# Exploring an antibody interface with NAD(P)H-quinone oxidoreductase subunit O

The target is subunit O of NAD(P)H-quinone oxidoreductase from Prochlorococcus marinus.

Target sequence: MTDSIPKKPFKKGSLVFVDRENYIKSIEALASDDDLPNYVFEGPGEILSVKDEYAQVRWRRPVPDVWLKLDQLKEYTQ

Starting antibody Fv: VH: QVQLVQSGAEVKKPGASVKVSCKAFGYTSDKYNIHWVRQAPGQGLEWVGWIKFKSGVTNYAQKFQGRVTMTRDTSISTAYMELSRLRSDDTAVYYCARLDFFIRGFAIWGQGTMVTVSS VL: DIQMTQSPSSVSASVGDRVTIACRASESVNIFLNWYQQRPGKAPQLLIYAAGDLHSGVPSRFSGSGSGTDFTLTINSLQPEDFATYYCQQLYRLPLTFGGGTKLEIK

The site includes a helical stretch around L30 and A31, which runs through S32 into an acidic loop, D33 to D35. It also takes in a largely hydrophobic surface including Y23, L36, P37, P64 and V66, and a patch formed by K51 to Y54 and W67.

Antibody residues are marked HC (heavy chain) or LC (light chain), and unmarked residues are the target's. Numbering is sequential along each chain. All structures and binding effects here are computed predictions that experiments would have to confirm.

## Design 1: HC I103->V

HC I103, in CDR-H3, only grazes P64. Shortening it to valine leaves the score about level, so the starting antibody remains the current lead. The valine has no lasting target contact, suggesting that the missing methyl group contributes little.

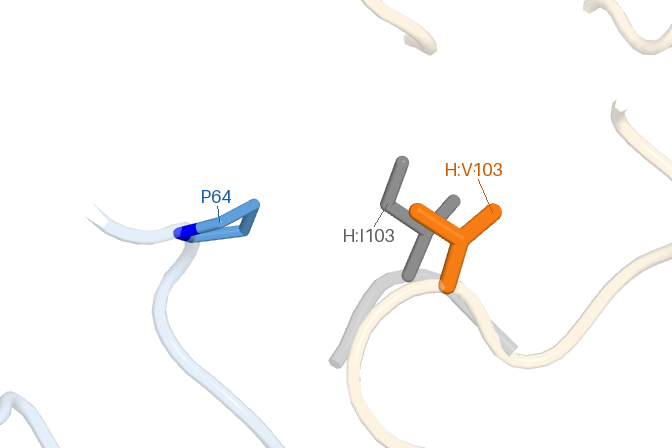
HC I103->V beside P64, with the old side chain gray, the new one orange and target residues blue. In every panel, a dashed line is a polar contact in that particular model; the text counts only contacts that most of the models share.

## Design 2: LC N30->T and LC D53->S

LC N30, in CDR-L1, hydrogen-bonds to E53 and rests against Y54, while LC D53, in CDR-L2, hydrogen-bonds to Q56 and W67. The pair roughly ties the current lead and is dropped. Threonine only brushes Y54, and serine loses touch with the target. New HC contacts with the acidic loop may offset these losses.

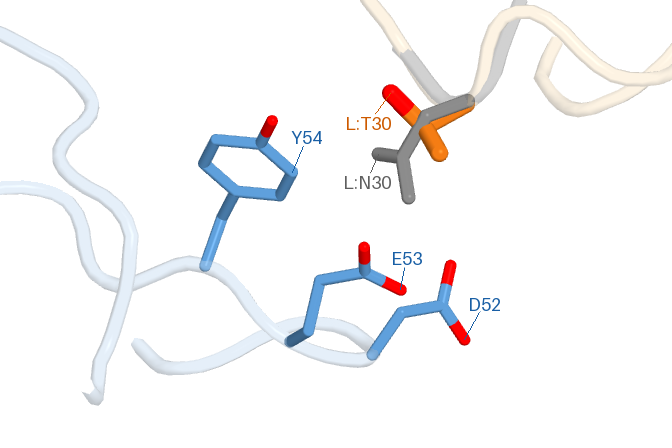
LC N30->T with D52, E53 and Y54.

## Design 3: HC F101->H

HC F101, in CDR-H3, nestles among Y23, L36, V66 and L68. Histidine is comparable by the score and is not kept. It hydrogen-bonds to Y23 and touches S32 and L36, but gives up V66 and L68, plausibly trading hydrophobic contact for polar contact.

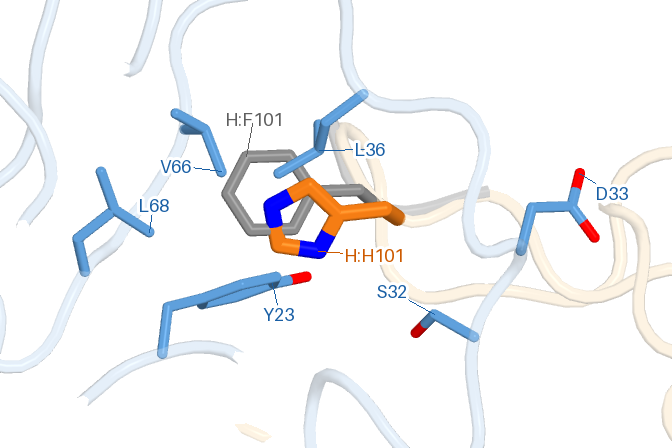
HC F101->H among Y23, S32, L36, V66 and L68.

## Design 4: HC L99->R and LC I31->P

HC L99, in CDR-H3, touches A31, and LC I31, in CDR-L1, lies against K51 and W67. The score hardly moves, and the current lead stays. Arginine hydrogen-bonds to S32, while proline keeps W67 and exchanges K51 for Y54. Both positions appear adaptable, although opposing effects could be cancelling.

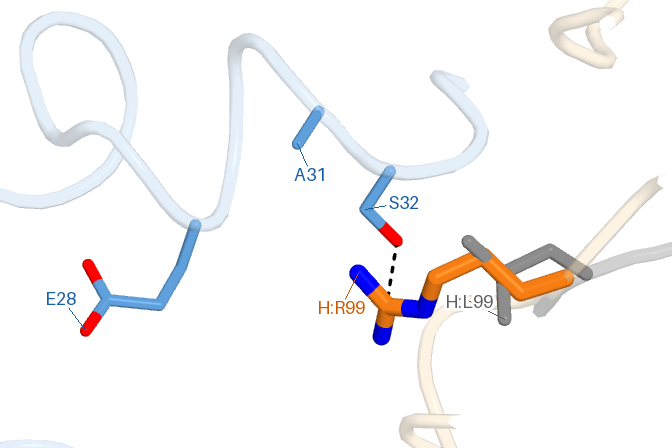
HC L99->R near E28, A31 and S32.

## Design 5: HC F101->W

Tryptophan replaces the phenylalanine that contacts Y23, L36, V66 and L68. The result is neither superior nor inferior by the score, and is set aside. The larger ring keeps those partners, adds E28, S32 and V40, and hydrogen-bonds to Y23. Neighbouring HC F102 loses V66, however, which may offset the gain.

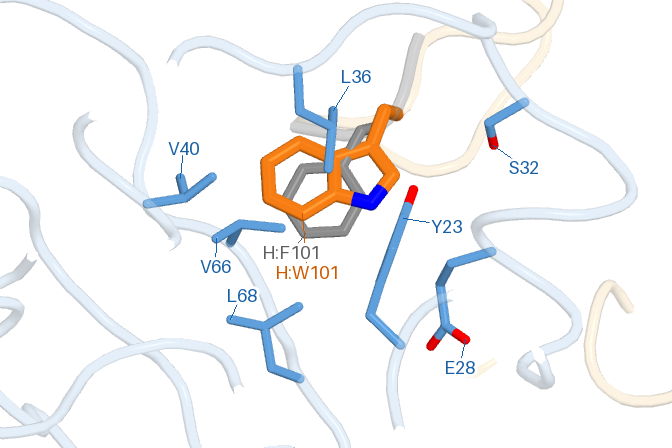
HC F101->W among Y23, E28, S32, L36, V40, V66 and L68.

## Design 6: HC K31->H

HC K31, in CDR-H1, leans on D35. Histidine is probably inferior by the score, so lysine stays. The new ring still touches D35 and hydrogen-bonds to D34, but HC K52 loses its bonds to the L30 and S32 backbone. Design 2 loses those too without penalty, so the cause is unclear.

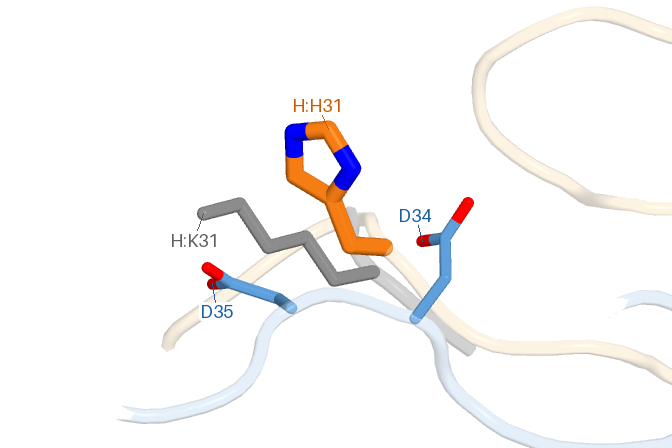
HC K31->H near D34 and D35, with the old binder overlaid on the new pose.

## Design 7: HC N33->A

HC N33, in CDR-H1, sits against S32 and hydrogen-bonds to its backbone. Alanine scores about the same and is not adopted. It still touches S32, suggesting that the hydrogen bond brings little net benefit in this setting.

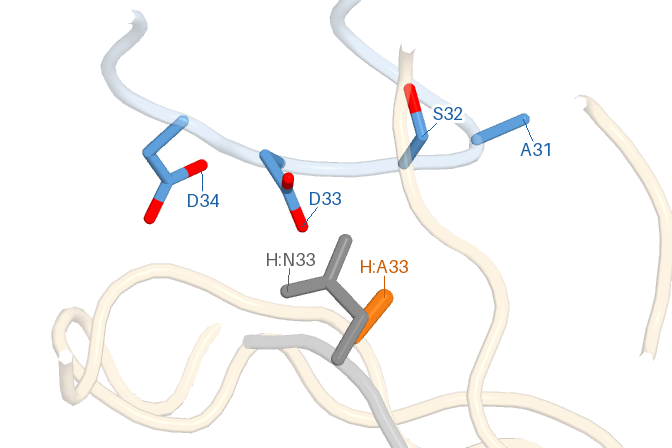
HC N33->A beside A31, S32, D33 and D34.

## Design 8: HC F101->Y

This mutation adds a hydroxyl to the ring lying among Y23, L36, V66 and L68. The design is inferior by the score and is discarded. No reliable bound structure emerges, so any explanation is tentative. Since histidine and tryptophan are tolerated, the trouble may be the hydroxyl's placement at the ring tip, more than size or polarity in general.

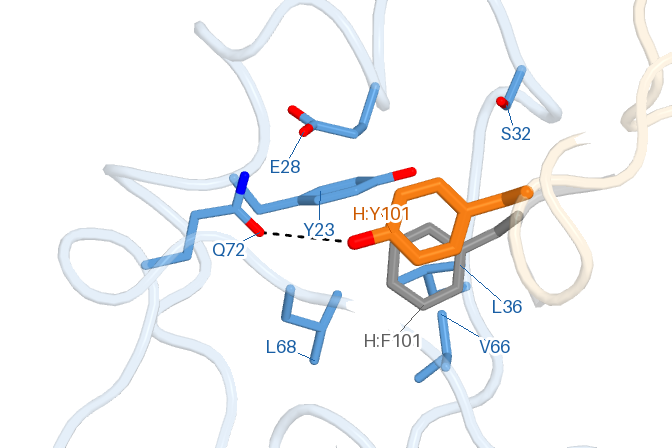
HC F101->Y with Y23, E28, S32, L36, V66, L68 and Q72.

## Design 9: HC L99->K and LC I31->V

HC L99 contacts A31, while LC I31 spans K51 and W67. Changing both gives a near tie, leaving the current lead in place. Lysine hydrogen-bonds to S32, as arginine does in design 4, and valine retains only W67. Polar contact with S32 may be a fair substitute for leucine's packing.

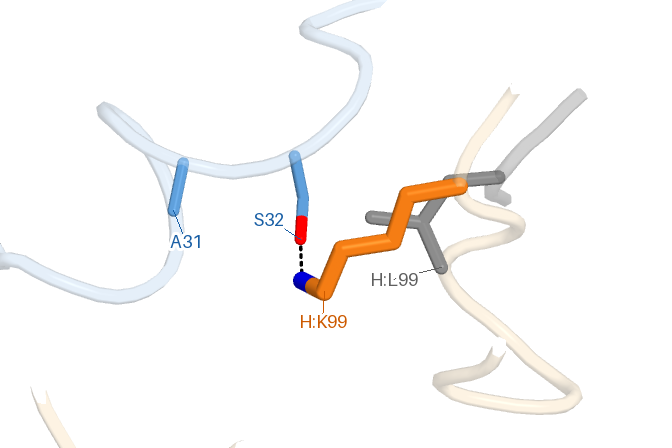
HC L99->K beside A31 and S32.

## Design 10: HC K31->G

Glycine removes the HC K31 side chain where the loop meets D35. The score is essentially unchanged, and the mutation is not retained. Glycine forms backbone-to-backbone hydrogen bonds with D34 and D35, so this position apparently can engage the acidic loop without a positive charge.

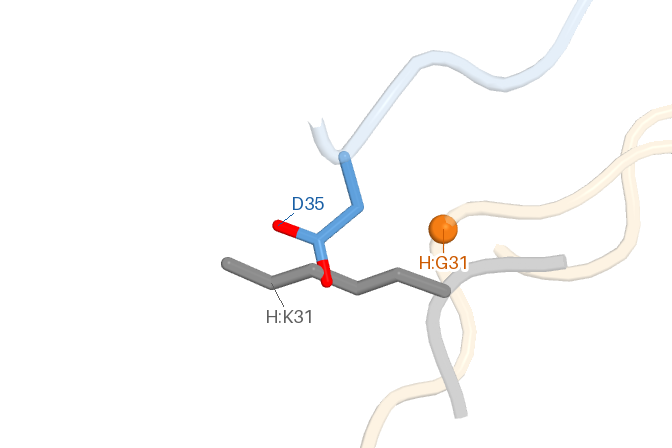
HC K31->G next to D35.

## Design 11: HC K54->S and LC L96->F

HC K54, in CDR-H2, forms a salt bridge with D35, whereas LC L96, in CDR-L3, has no stable target contact. This design is far superior by the score and becomes the current lead, carrying both mutations forward.

Serine gives up the salt bridge and just skims D34. Phenylalanine reaches I27 and A31, while HC N33 gains contacts with L30 and A31, and LC N30 bonds to the K51 backbone. Covering the helix's nonpolar surface with a ring is a plausible source of the gain, but neither mutation is tested alone, so the credit belongs to the pair.

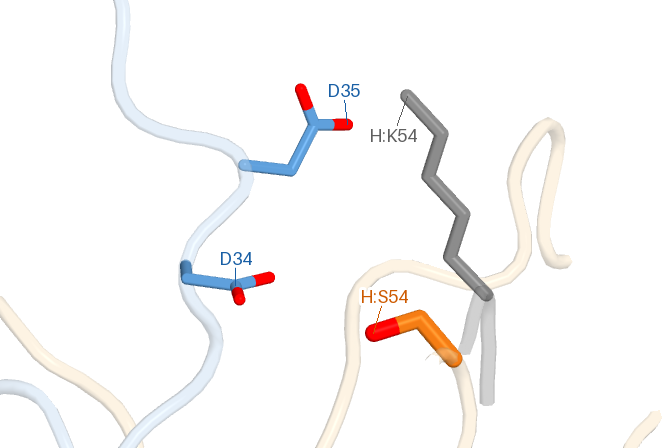
HC K54->S near D34 and D35.

## Design 12: HC F102->W

In the current lead, HC F102 of CDR-H3 lies against P37, V63, P64 and V66. Tryptophan proves superior by the score and is carried forward. It keeps those contacts and extends to V40 and W59, probably filling this hydrophobic patch more completely. The same substitution at HC position 101 makes no difference in design 5, so where the bulk goes seems to matter.

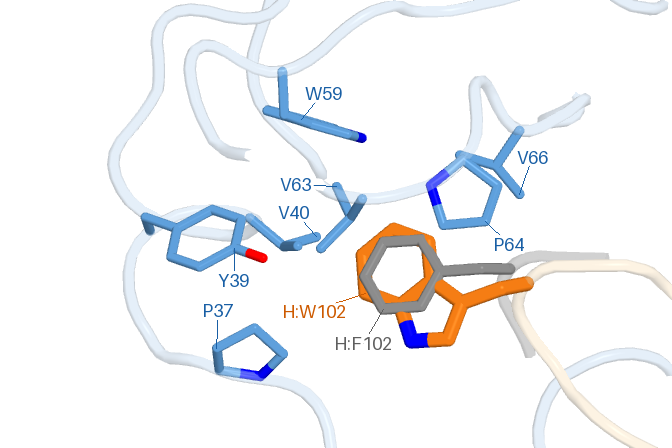
HC F102->W among P37, V40, W59, V63, P64 and V66.

## Design 13: LC N30->S

LC N30 now rests on K51 and hydrogen-bonds to its backbone. By the score, serine is inferior, and asparagine stays. The shorter side chain bonds to D52 instead, which seems a poor exchange for the hold on K51 in this setting.

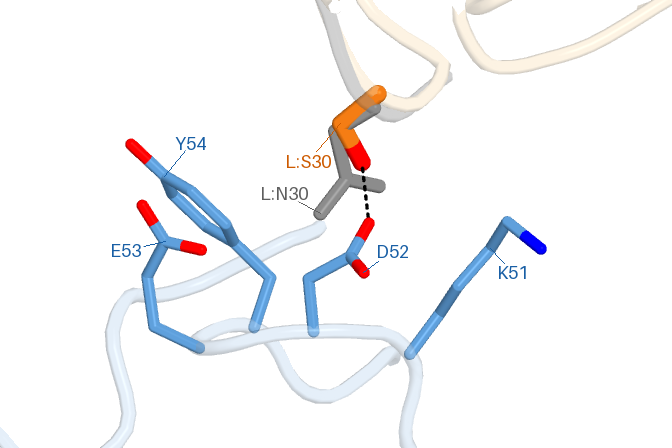
LC N30->S with K51, D52, E53 and Y54.

## Design 14: HC N33->A

HC N33 now hydrogen-bonds to the backbone of L30 and A31 and touches A31 and S32. Alanine is superior by the score and joins the current lead. It keeps only the A31 contact, while HC K31 gains a backbone bond to D34.

The same mutation is neutral in design 7, so its value depends on context. After the intervening mutations, a small nonpolar group may fit against the helix more comfortably than an amide, which is costly to strip of water.

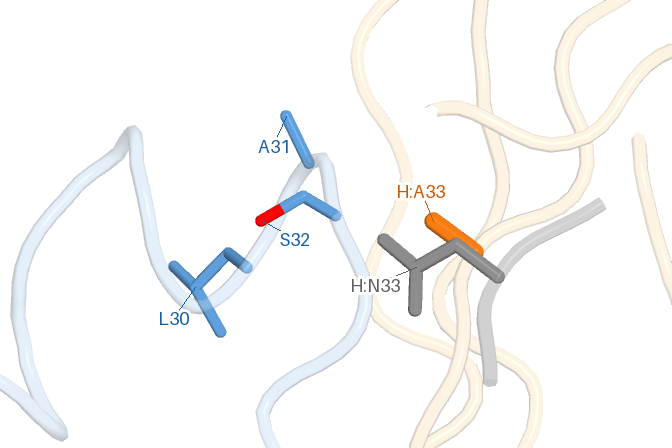
HC N33->A beside L30, A31 and S32.

## Design 15: LC N30->S

With HC A33 in place, LC N30 still touches K51 and bonds to its backbone. Serine again comes out inferior by the score and is rejected. It switches to D52 as before, and LC Y92 loses Y54. A new bond from LC S67 to K51 apparently fails to compensate.

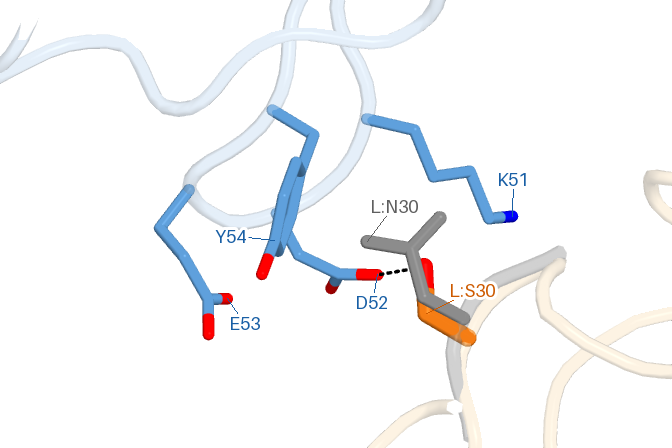
LC N30->S near K51, D52, E53 and Y54.

## Design 16: HC D100->T and LC F32->K

HC D100, in CDR-H3, sits near the similarly negative D33, and LC F32, in CDR-L1, lies against Y54 and W67. The design scores on a par with the current lead, which stays. Threonine removes the like-charge pairing, and lysine forms a salt bridge with E28 while keeping Y54. Losing the aromatic contact with W67 may cancel these electrostatic gains.

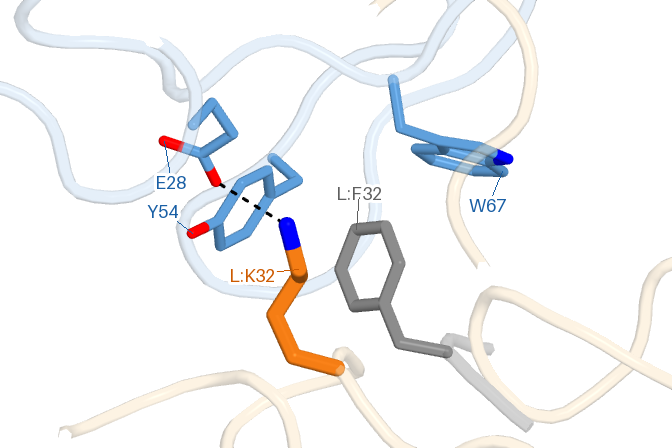
LC F32->K with E28, Y54 and W67.

## Design 17: LC N30->S and LC F32->K

These mutations replace the asparagine holding K51 and the phenylalanine touching Y54 and W67. Together they leave the score about even, and neither is kept. Serine bonds to D52 and now also packs against D52, E53 and Y54, while lysine touches only Y54. That broader contact may explain why serine is tolerated here but not alone.

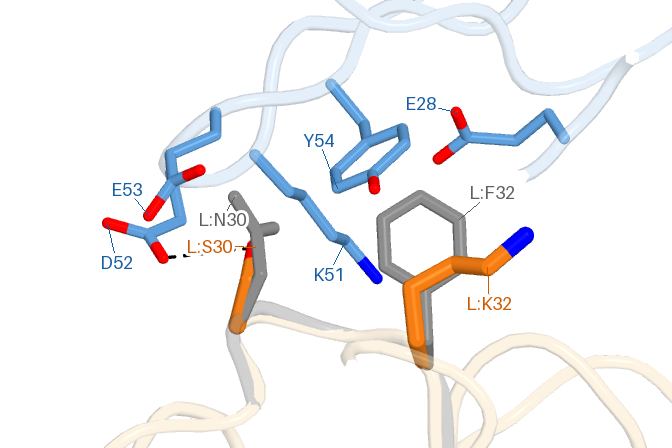
LC N30->S and LC F32->K with E28 and K51 to Y54, with the old binder overlaid on the new pose.

## The final antibody

Design 14 is the best overall and is far superior to the start by the score, with a confidently predicted interface. It carries HC N33->A, HC K54->S, HC F102->W and LC L96->F.

Final sequence: VH: QVQLVQSGAEVKKPGASVKVSCKAFGYTSDKYAIHWVRQAPGQGLEWVGWIKFSSGVTNYAQKFQGRVTMTRDTSISTAYMELSRLRSDDTAVYYCARLDFWIRGFAIWGQGTMVTVSS VL: DIQMTQSPSSVSASVGDRVTIACRASESVNIFLNWYQQRPGKAPQLLIYAAGDLHSGVPSRFSGSGSGTDFTLTINSLQPEDFATYYCQQLYRLPFTFGGGTKLEIK

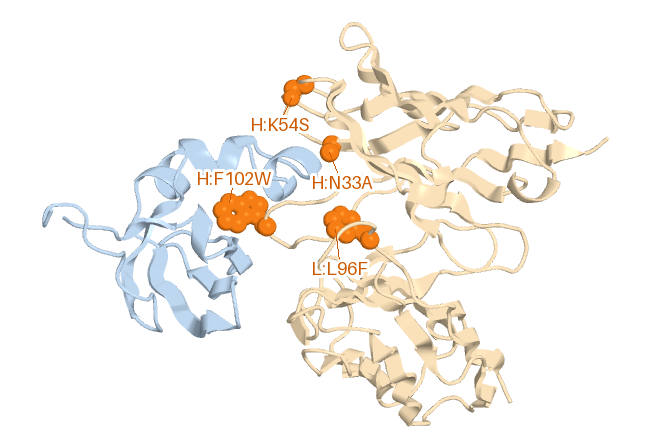
The final complex, with the target pale blue, the binder pale orange and side chains that differ from the start as orange spheres.

## What this target wants

The predictions favor aromatic CDR-H3 residues on the hydrophobic surface: HC W102 across P37, V40, W59, V63, P64 and V66, and HC F101 against Y23, L36 and L68. Near A31, they favor small HC A33 alongside HC H35 and HC W50. HC S54 and LC F96 are favored as a pair, though neither is among the final model's steady contacts.

The acidic residues are met by positive side chains, with HC K52 pairing with D34, HC R98 with D33 and HC R104 with E28. Not every charge appears necessary, since HC K31 and HC K54 can be replaced. On the light chain, the amide of LC N30 holds the K51 backbone, while LC I31, LC F32 and LC Y92 supply nonpolar and aromatic packing around Y54 and W67.

The predictions argue against tyrosine at HC position 101, serine on its own at LC position 30 and, less certainly, histidine at HC position 31.